# A nanobody against a STAS domain, one change at a time

The surface that this nanobody covered ran across two helices, a neighbouring strand and the C-terminal tail of its target, mixing hydrophobic side chains with polar and charged ones. The target was a STAS domain-containing protein from Halomonadaceae, and the sequence used may be just one of its domains. All structures and binding outcomes here were computed, not measured.

Target sequence: MTTLLSMPQVSLIAQPCALAVQGDLNVNAAAELAAAGVKWLESSRLADVVLDFSGVTKASSAAISVLFEWLRACHSLGIVVTSIALSTPLERLTSLAELDALIGSPNAEA

Starting nanobody: QVQLVESGGGLVQAGGSLRLSCAASGSISTYLRVGWYRQAPGKQRELVAAILIGGRIYYADSVKGRFTLSRDNAKNTVYLQMNSLKPEDTAVYYCNVKYLENYWGQGTQVTVSS

Modelled complex:
Amino acid sequence: MTTLLSMPQVSLIAQPCALAVQGDLNVNAAAELAAAGVKWLESSRLADVVLDFSGVTKASSAAISVLFEWLRACHSLGIVVTSIALSTPLERLTSLAELDALIGSPNAEA
Amino acid sequence: QVQLVESGGGLVQAGGSLRLSCAASGSISTYLRVGWYRQAPGKQRELVAAILIGGRIYYADSVKGRFTLSRDNAKNTVYLQMNSLKPEDTAVYYCNVKYLENYWGQGTQVTVSS
């Protein structure tokens, strides 16, 4: 377990096959956390990884943006994301945003 | 490249059941957003059920309580169990997997006769 980034309200922690966020992932922290996670993924040489946002204390669009930046990085690097864990407030926010997009655009470009 | 293969469609009497399967080939991250859409003739494609990021499952009101969506990650396969089928469920059913790009199956016909 290795702390990759420690900020006043949020930490980024690496485990053997997991990248974990704990605390308040707000807009002020998002860019730095995203970059640190991407850098770790690039150097990791992992075949697969867990993205663990279960420790994120508040729902925010910044946290969703960081999640998707890491998903893009894993895709580019050929790393399979085996699980995404979301905290309850974050799960609630992502579900609402996804449903709006899915229901509103049933014939989106395939 | 990912390919999706749907199976399990067919002709069934009203009140009957069918189980649709969608198997993904290729190496992809765990299904981020996996679902079933359906399209009846002359209508727009509509969302039937989906597994959202984080694992929550959504059902359209017209199928809630009758359809069950489940996933078997070991087999890279998603299932739609359809019970208490009605003629208005008649449609081509499409499997959709969304990652950075959309992947669609070619569809499987479900026909419910009265």

Residues are numbered sequentially along each chain, not by an antibody scheme. Each step changed the reference, meaning the best design up to that point, and was compared with it.

## The aromatic contacts of CDR3 and CDR2

The first step was Tyr99Trp in the binder's CDR3. The tyrosine had lain against target His75 and hydrogen bonded to the backbone of target Leu71. Predicted binding was about level with the reference, which was kept. Tryptophan rested on Leu71 without that bond, and binder Ser29 lost its bond to the backbone of target Val81. The larger ring may have roughly made up for these losses.

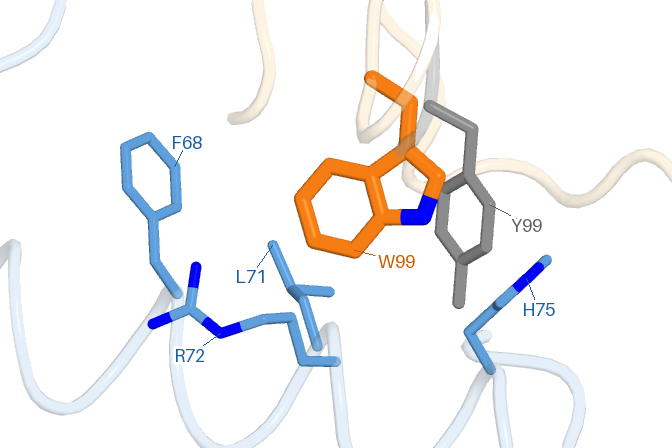
Tyr99Trp near target Phe68, Leu71, Arg72 and His75, with the old side chain gray, the new one orange and target residues blue. In every panel, a dashed line is a polar contact in that particular model; the discussion ignores those that don't recur across predictions.

Tyr58Lys replaced a CDR2 ring that covered target Leu99 and Ile103. This variant seemed, in the prediction, to bind far less strongly than the reference. It could not be placed reliably on the target. A flexible, charged lysine was probably a poor cover for two hydrophobic side chains.

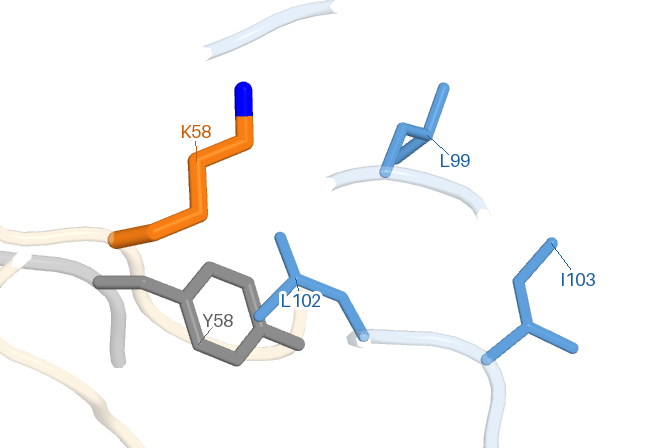
Tyr58Lys beside target Leu99, Leu102 and Ile103.

Ile53Thr changed a CDR2 residue that touched target Phe68, Ile84 and Glu98, and whose backbone hydrogen bonded to Glu98. Incorporating it was predicted to reduce affinity sharply, and no dependable complex emerged. Threonine keeps the branched shape but is smaller and carries a hydroxyl, so it probably filled this largely hydrophobic site poorly.

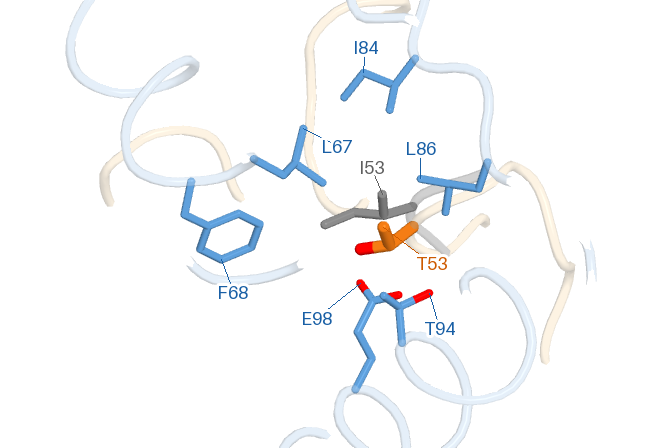
Ile53Thr laid onto the earlier pose, among target Phe68, Ile84, Thr94 and Glu98.

## Around target Glu98 and Leu102

Arg33Tyr, in CDR1, replaced an arginine that leaned on target Leu102. The modelled variant associated more readily and became the new reference. Tyrosine kept the Leu102 contact, and binder Lys98 joined it there. Binder Tyr99 gave up its bond to target Leu71, instead meeting target Phe68 and hydrogen bonding to target Glu98. Binder Thr30 lost its bond to the target Val81 backbone, and binder Leu47 left Leu102. A ring plausibly suited the leucine better than a charged side chain, though the rearrangement may also have contributed.

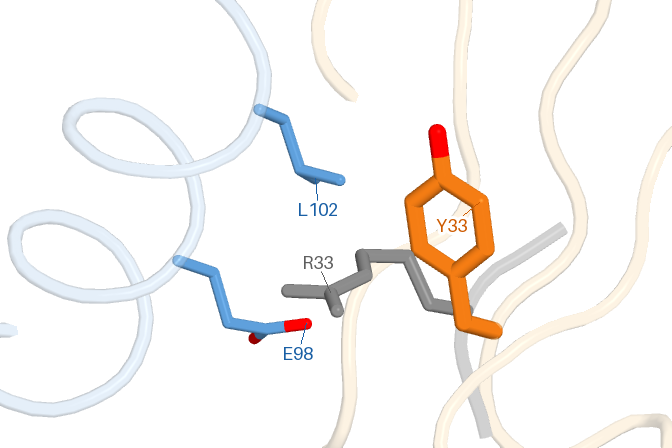
Arg33Tyr beside target Glu98 and Leu102.

The next step combined Leu52Phe and Tyr99Thr. Binder Leu52, in CDR2, had sat against target Ser95, Glu98 and Leu99, while Tyr99 held its contacts with Phe68 and Glu98. Computed binding dropped steeply, and the placement of the binder became uncertain. Crowding at position 52 or the missing ring at 99 could have been responsible, and this step could not separate them.

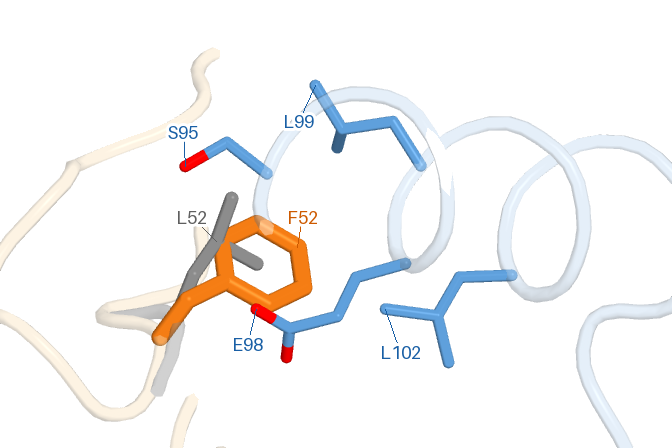
Leu52Phe laid onto the earlier pose, near target Ser95, Glu98, Leu99 and Leu102.

Tyr99Trp was then tried again, now that the tyrosine touched target Phe68 and bonded to target Glu98. Predicted binding went down against the reference. Tryptophan once more settled on target Leu71 and replaced neither contact. A change that had been neutral thus became costly, probably because the tyrosine had taken on a different job.

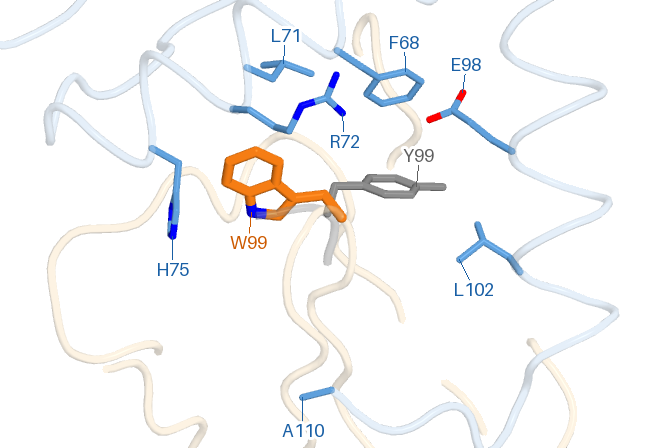
Tyr99Trp among target Phe68, Leu71, His75, Glu98 and Leu102.

## CDR1 and the neighbouring loops

Thr30Arg changed a CDR1 residue with no consistent target contact. The variant appeared, by prediction, to bind less strongly than the reference. Arginine only grazed target Val80. Meanwhile binder Arg56 lost a salt bridge with target Glu91, and binder Tyr99 moved from target Phe68 and Glu98 to His75. The cost seemed to come from a shift of the binder rather than from the arginine's own contact.

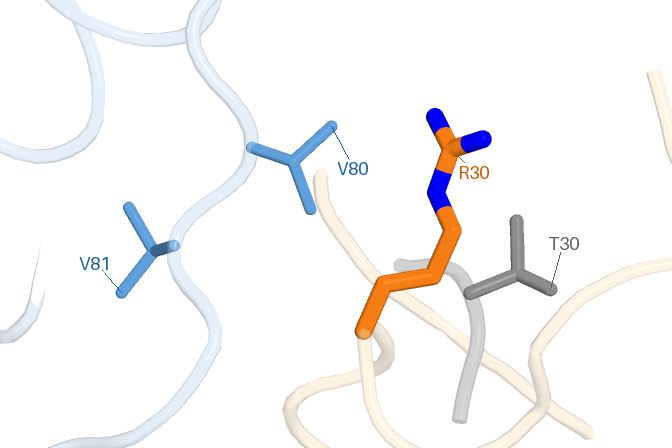
Thr30Arg near target Val80 and Val81, with the old binder laid onto the new pose.

Tyr99Thr was next made alone, removing the ring that met target Phe68 and Glu98. It was expected to reduce affinity greatly, and the binding arrangement was left unresolved. Threonine has a hydroxyl but presumably lacked the reach and surface of tyrosine. This change could by itself account for the earlier paired result, leaving Leu52Phe unjudged.

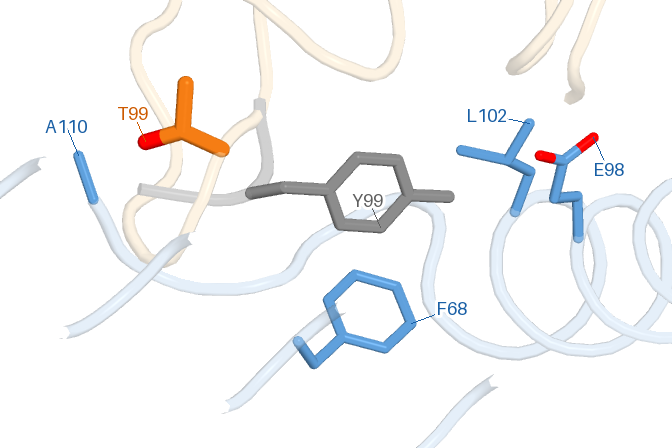
Tyr99Thr near target Phe68, Glu98, Leu102 and Ala110.

Ser27Asp put a negative charge on a CDR1 position that had only brushed target Val80. The modelled variant associated far less readily than the reference and found no convincing position on the target. So light a contact did not explain the size of the loss, although an effect on the loop's shape was possible.

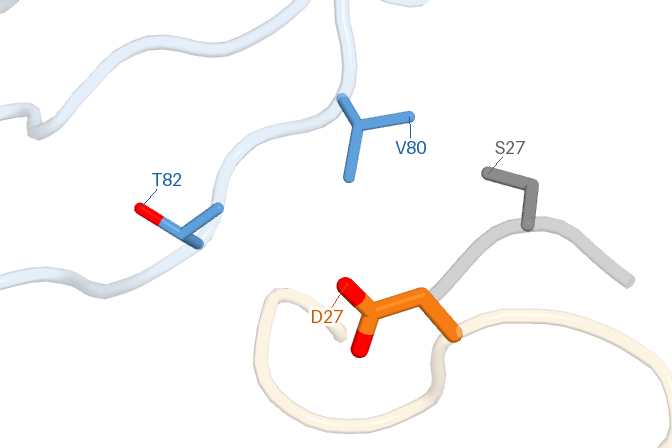
Ser27Asp laid onto the earlier pose, near target Val80 and Thr82.

Leu32His and Tyr33Phe were tried together in CDR1. The leucine had nestled against target Leu71, Val81 and Ile84, and the tyrosine against target Leu102. Computed binding fell heavily, with no trustworthy complex. A polar histidine among hydrophobic side chains was a plausible cause, but the loss of the tyrosine hydroxyl could not be ruled out.

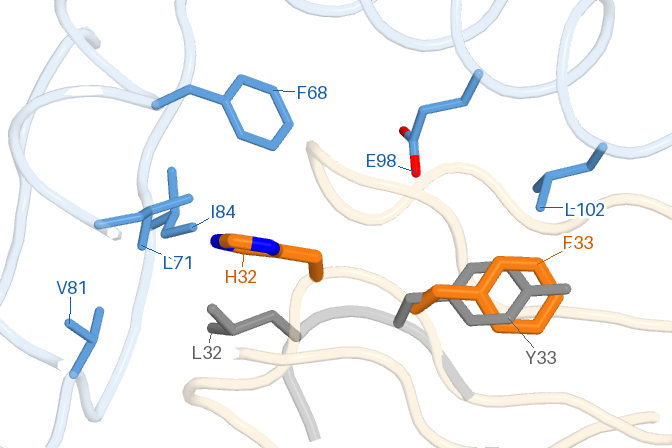
Leu32His and Tyr33Phe laid onto the earlier pose, near target Leu71, Val81, Ile84 and Leu102.

## CDR2 along the helix from Glu91 to Ile103

Arg56Ile replaced a binder arginine that lay against target Glu91 and formed a salt bridge with it. Predicted binding was far below the reference, and the variant had no well-defined placement. Isoleucine could not pair with the acid, and this polar edge of the site probably suited a long, positive side chain better.

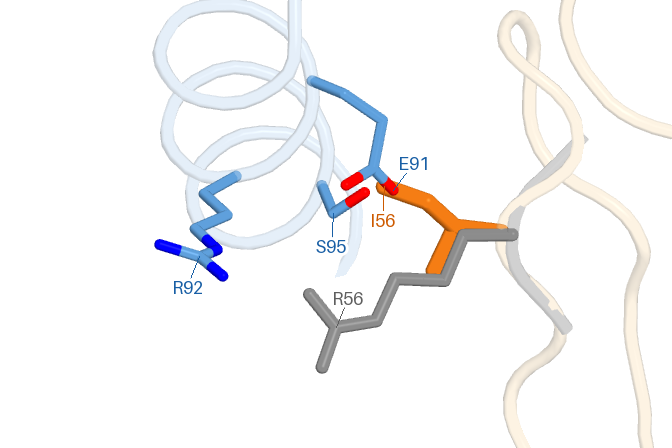
Arg56Ile laid onto the earlier pose, near target Glu91, Arg92 and Ser95.

Tyr58Asp returned to the binder ring over target Leu99 and Ile103. It seemed from the modelling that this variant bound much less strongly, and its position on the target stayed uncertain. Since both charges had now fared badly here, the likely problem was the loss of a broad, uncharged surface against the two hydrophobic residues.

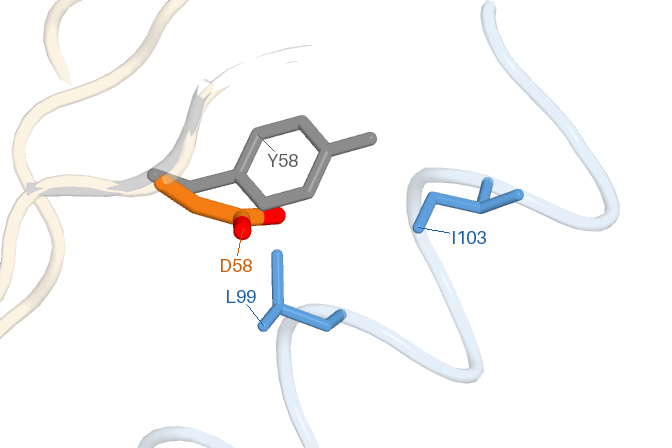
Tyr58Asp laid onto the earlier pose, beside target Leu99 and Ile103.

## From target His75 across to Leu86

Leu100Phe enlarged a CDR3 residue that touched target Leu71 and His75. Incorporating it was predicted to boost affinity, and the variant became the reference, with Tyr33 retained. Phenylalanine kept both contacts and added target Arg72, while Arg45 in the binder's framework gained a hydrogen bond to target Asn107. The flat ring probably covered more of this helix face, where arginine and histidine both make good partners for an aromatic group.

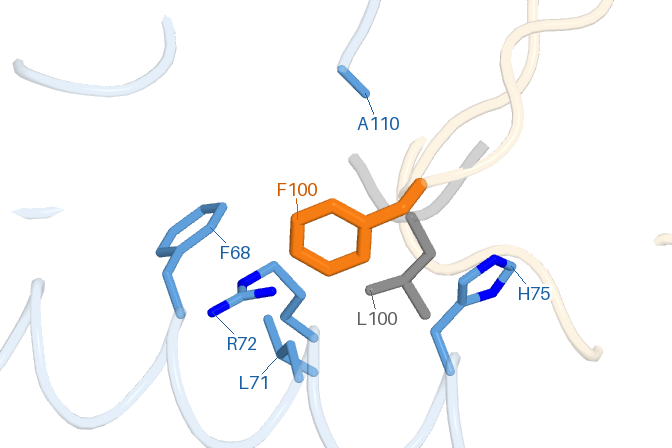
Leu100Phe against target Phe68, Leu71, Arg72 and His75.

Gly54Val added a side chain where CDR2 passed lightly by target Ile84 and Leu86. The variant was computed to associate less readily than the reference. Valine reached target Leu86 and Glu91, and binder Tyr99 picked up target His75 and a bond to the Leu71 backbone. However, binder Leu32 lost target Val81 and Ile84, and the bond from binder Arg45 to target Asn107 disappeared. The added bulk may have nudged the binder away from more valuable contacts.

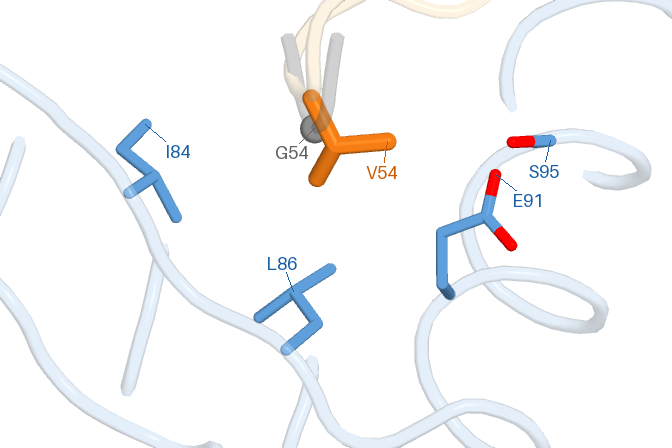
Gly54Val near target Ile84, Leu86, Glu91 and Ser95.

Leu52Ile and Gly54Ser were then combined in CDR2. The leucine had rested on target Ser95, Glu98 and Leu99, and the glycine had skimmed Ile84 and Leu86. Binding dropped steeply in the model, which gave no reliable arrangement. Branching near the backbone at 52 or a side chain at 54 might have disturbed the loop, but neither change was tested alone.

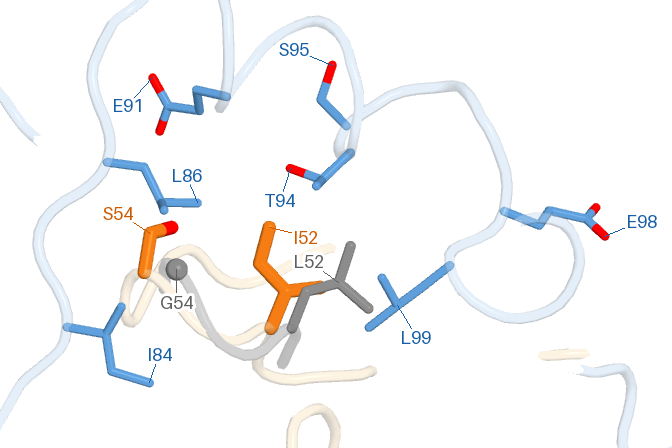
Leu52Ile and Gly54Ser near target Ile84, Leu86, Ser95, Glu98 and Leu99.

## The contacts at target Glu98

Tyr99Asp replaced the binder tyrosine that touched target Phe68 and bonded to Glu98. Predicted binding went far down. Aspartate made only a glancing contact with target His75, binder Glu101 lost its hydrogen bond to that histidine, and binder Leu32 left target Val81 and Ile84. Like threonine, aspartate was probably too short to do the tyrosine's work, and Glu98 may also have repelled it.

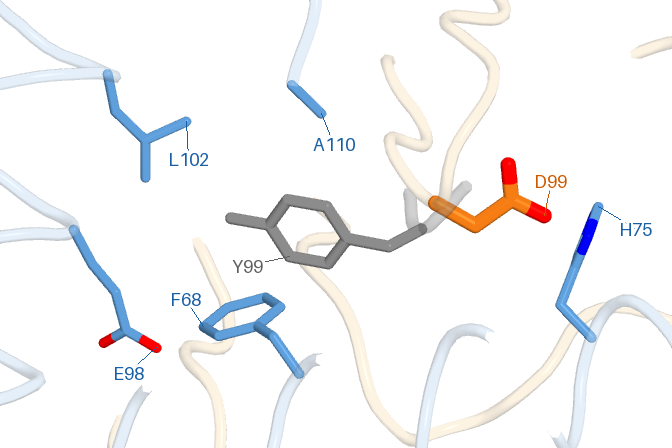
Tyr99Asp near target Phe68, His75, Glu98 and Leu102.

Leu52Lys placed a charge on the binder residue that contacted target Ser95, Glu98 and Leu99. The variant appeared in the prediction to bind far less strongly, and it could not be positioned with any certainty. Although Glu98 offered an opposite charge, the site probably depended more on a compact hydrophobic fit against the helix.

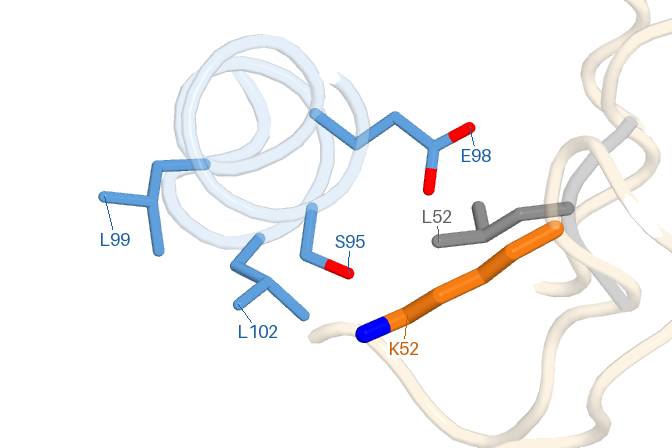
Leu52Lys near target Ser95, Glu98, Leu99 and Leu102.

## The target's tail and the edge of CDR1

Thr30Arg and Lys98Arg were made together. Binder Thr30 now lightly touched target Val80, and binder Lys98, in CDR3, lay against target Leu102. The pair was predicted to raise affinity, and both changes joined Tyr33 and Phe100 in the reference. Arg30 merely brushed target His75, whereas Arg98 kept Leu102 and hydrogen bonded to the backbone of target Ser105. Binder Tyr37 also gained a bond to the Leu102 backbone, and binder Arg45 and Asn102 met target Pro106 and Ala110, respectively. A firmer hold on the tail was a plausible explanation. Still, Lys98Arg was never tested alone, and Thr30Arg had been unfavorable by itself only on an earlier reference, so the credit stayed with the pair.

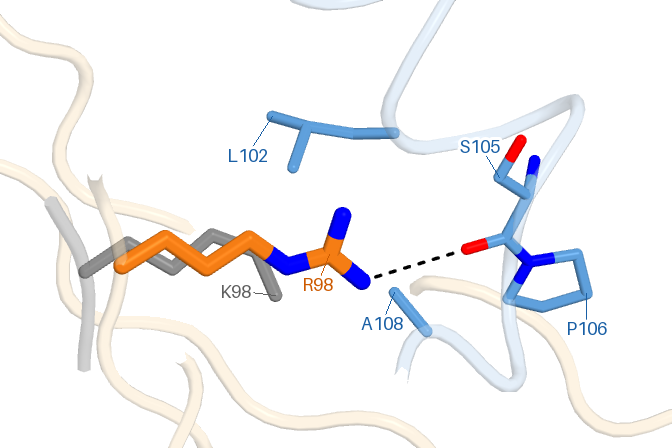
Lys98Arg near target Leu102, Ser105, Pro106 and Ala108.

Tyr31Gly removed a CDR1 ring that had no lasting contact with the target. The modelled variant associated less readily than the reference. Glycine came just within reach of target Val81 and Ile84, and binder Ser29 gained contact with Val81 and a bond to its backbone. Binder Leu32, however, lost Val81 and Ile84, and binder Phe100 lost target Phe68. The tyrosine may have helped hold the loop in shape, so that a flexible glycine let its neighbours slip.

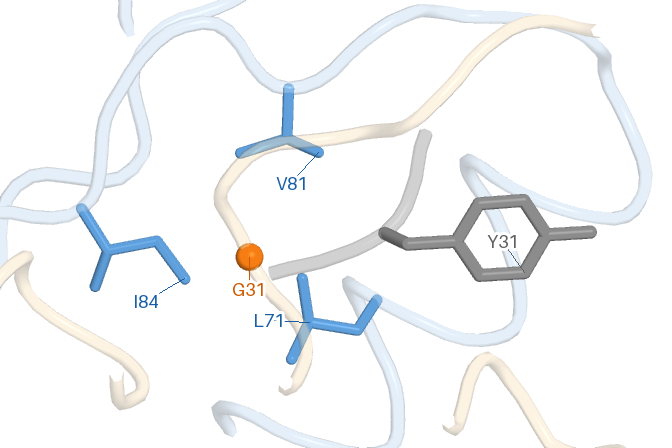
Tyr31Gly near target Leu71, Val81 and Ile84, with the old binder laid onto the new pose.

## The whole interface

The best design carried Thr30Arg, Arg33Tyr, Lys98Arg and Leu100Phe. It was predicted to bind far better than the starting nanobody, and its interface was modelled with confidence.

Final nanobody: QVQLVESGGGLVQAGGSLRLSCAASGSISRYLYVGWYRQAPGKQRELVAAILIGGRIYYADSVKGRFTLSRDNAKNTVYLQMNSLKPEDTAVYYCNVRYFENYWGQGTQVTVSS

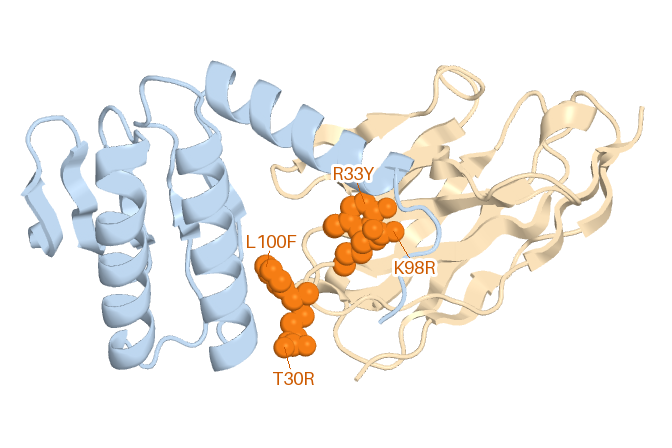
The whole final complex, with the target pale blue, the binder pale orange and the side chains that differ from the start as orange spheres.

The predictions favored a binder that covered this target's hydrophobic patches with well-fitted, uncharged side chains. In CDR2, that meant Leu52 against target Ser95, Glu98 and Leu99, Ile53 against target Phe68 and Ile84, and Tyr58 over target Leu99. In CDR1, Leu32 lay on target Val81 and Ile84, and tyrosine was preferred to arginine at position 33, over target Leu102. In CDR3, Phe100 spanned target Phe68, Leu71, Arg72 and His75, and Tyr99 offered both a ring for Phe68 and a hydrogen bond for Glu98, a role that no tested replacement filled.

Long, positive side chains were favored toward the edges. Binder Arg56 was worth keeping, although its salt bridge with target Glu91 did not appear in every model. Arg98, introduced with Arg30, reached the backbone of target Ser105, while binder Tyr37, Arg45, Asn102 and Trp104 lined the tail.

The predictions argued against charges at binder positions 52 and 58, small polar residues at 53 and 99, and a hydrophobic replacement for Arg56. They also disfavored aspartate at 27, glycine at 31 and valine at 54, positions that had made little or no contact but may have shaped the loops that did.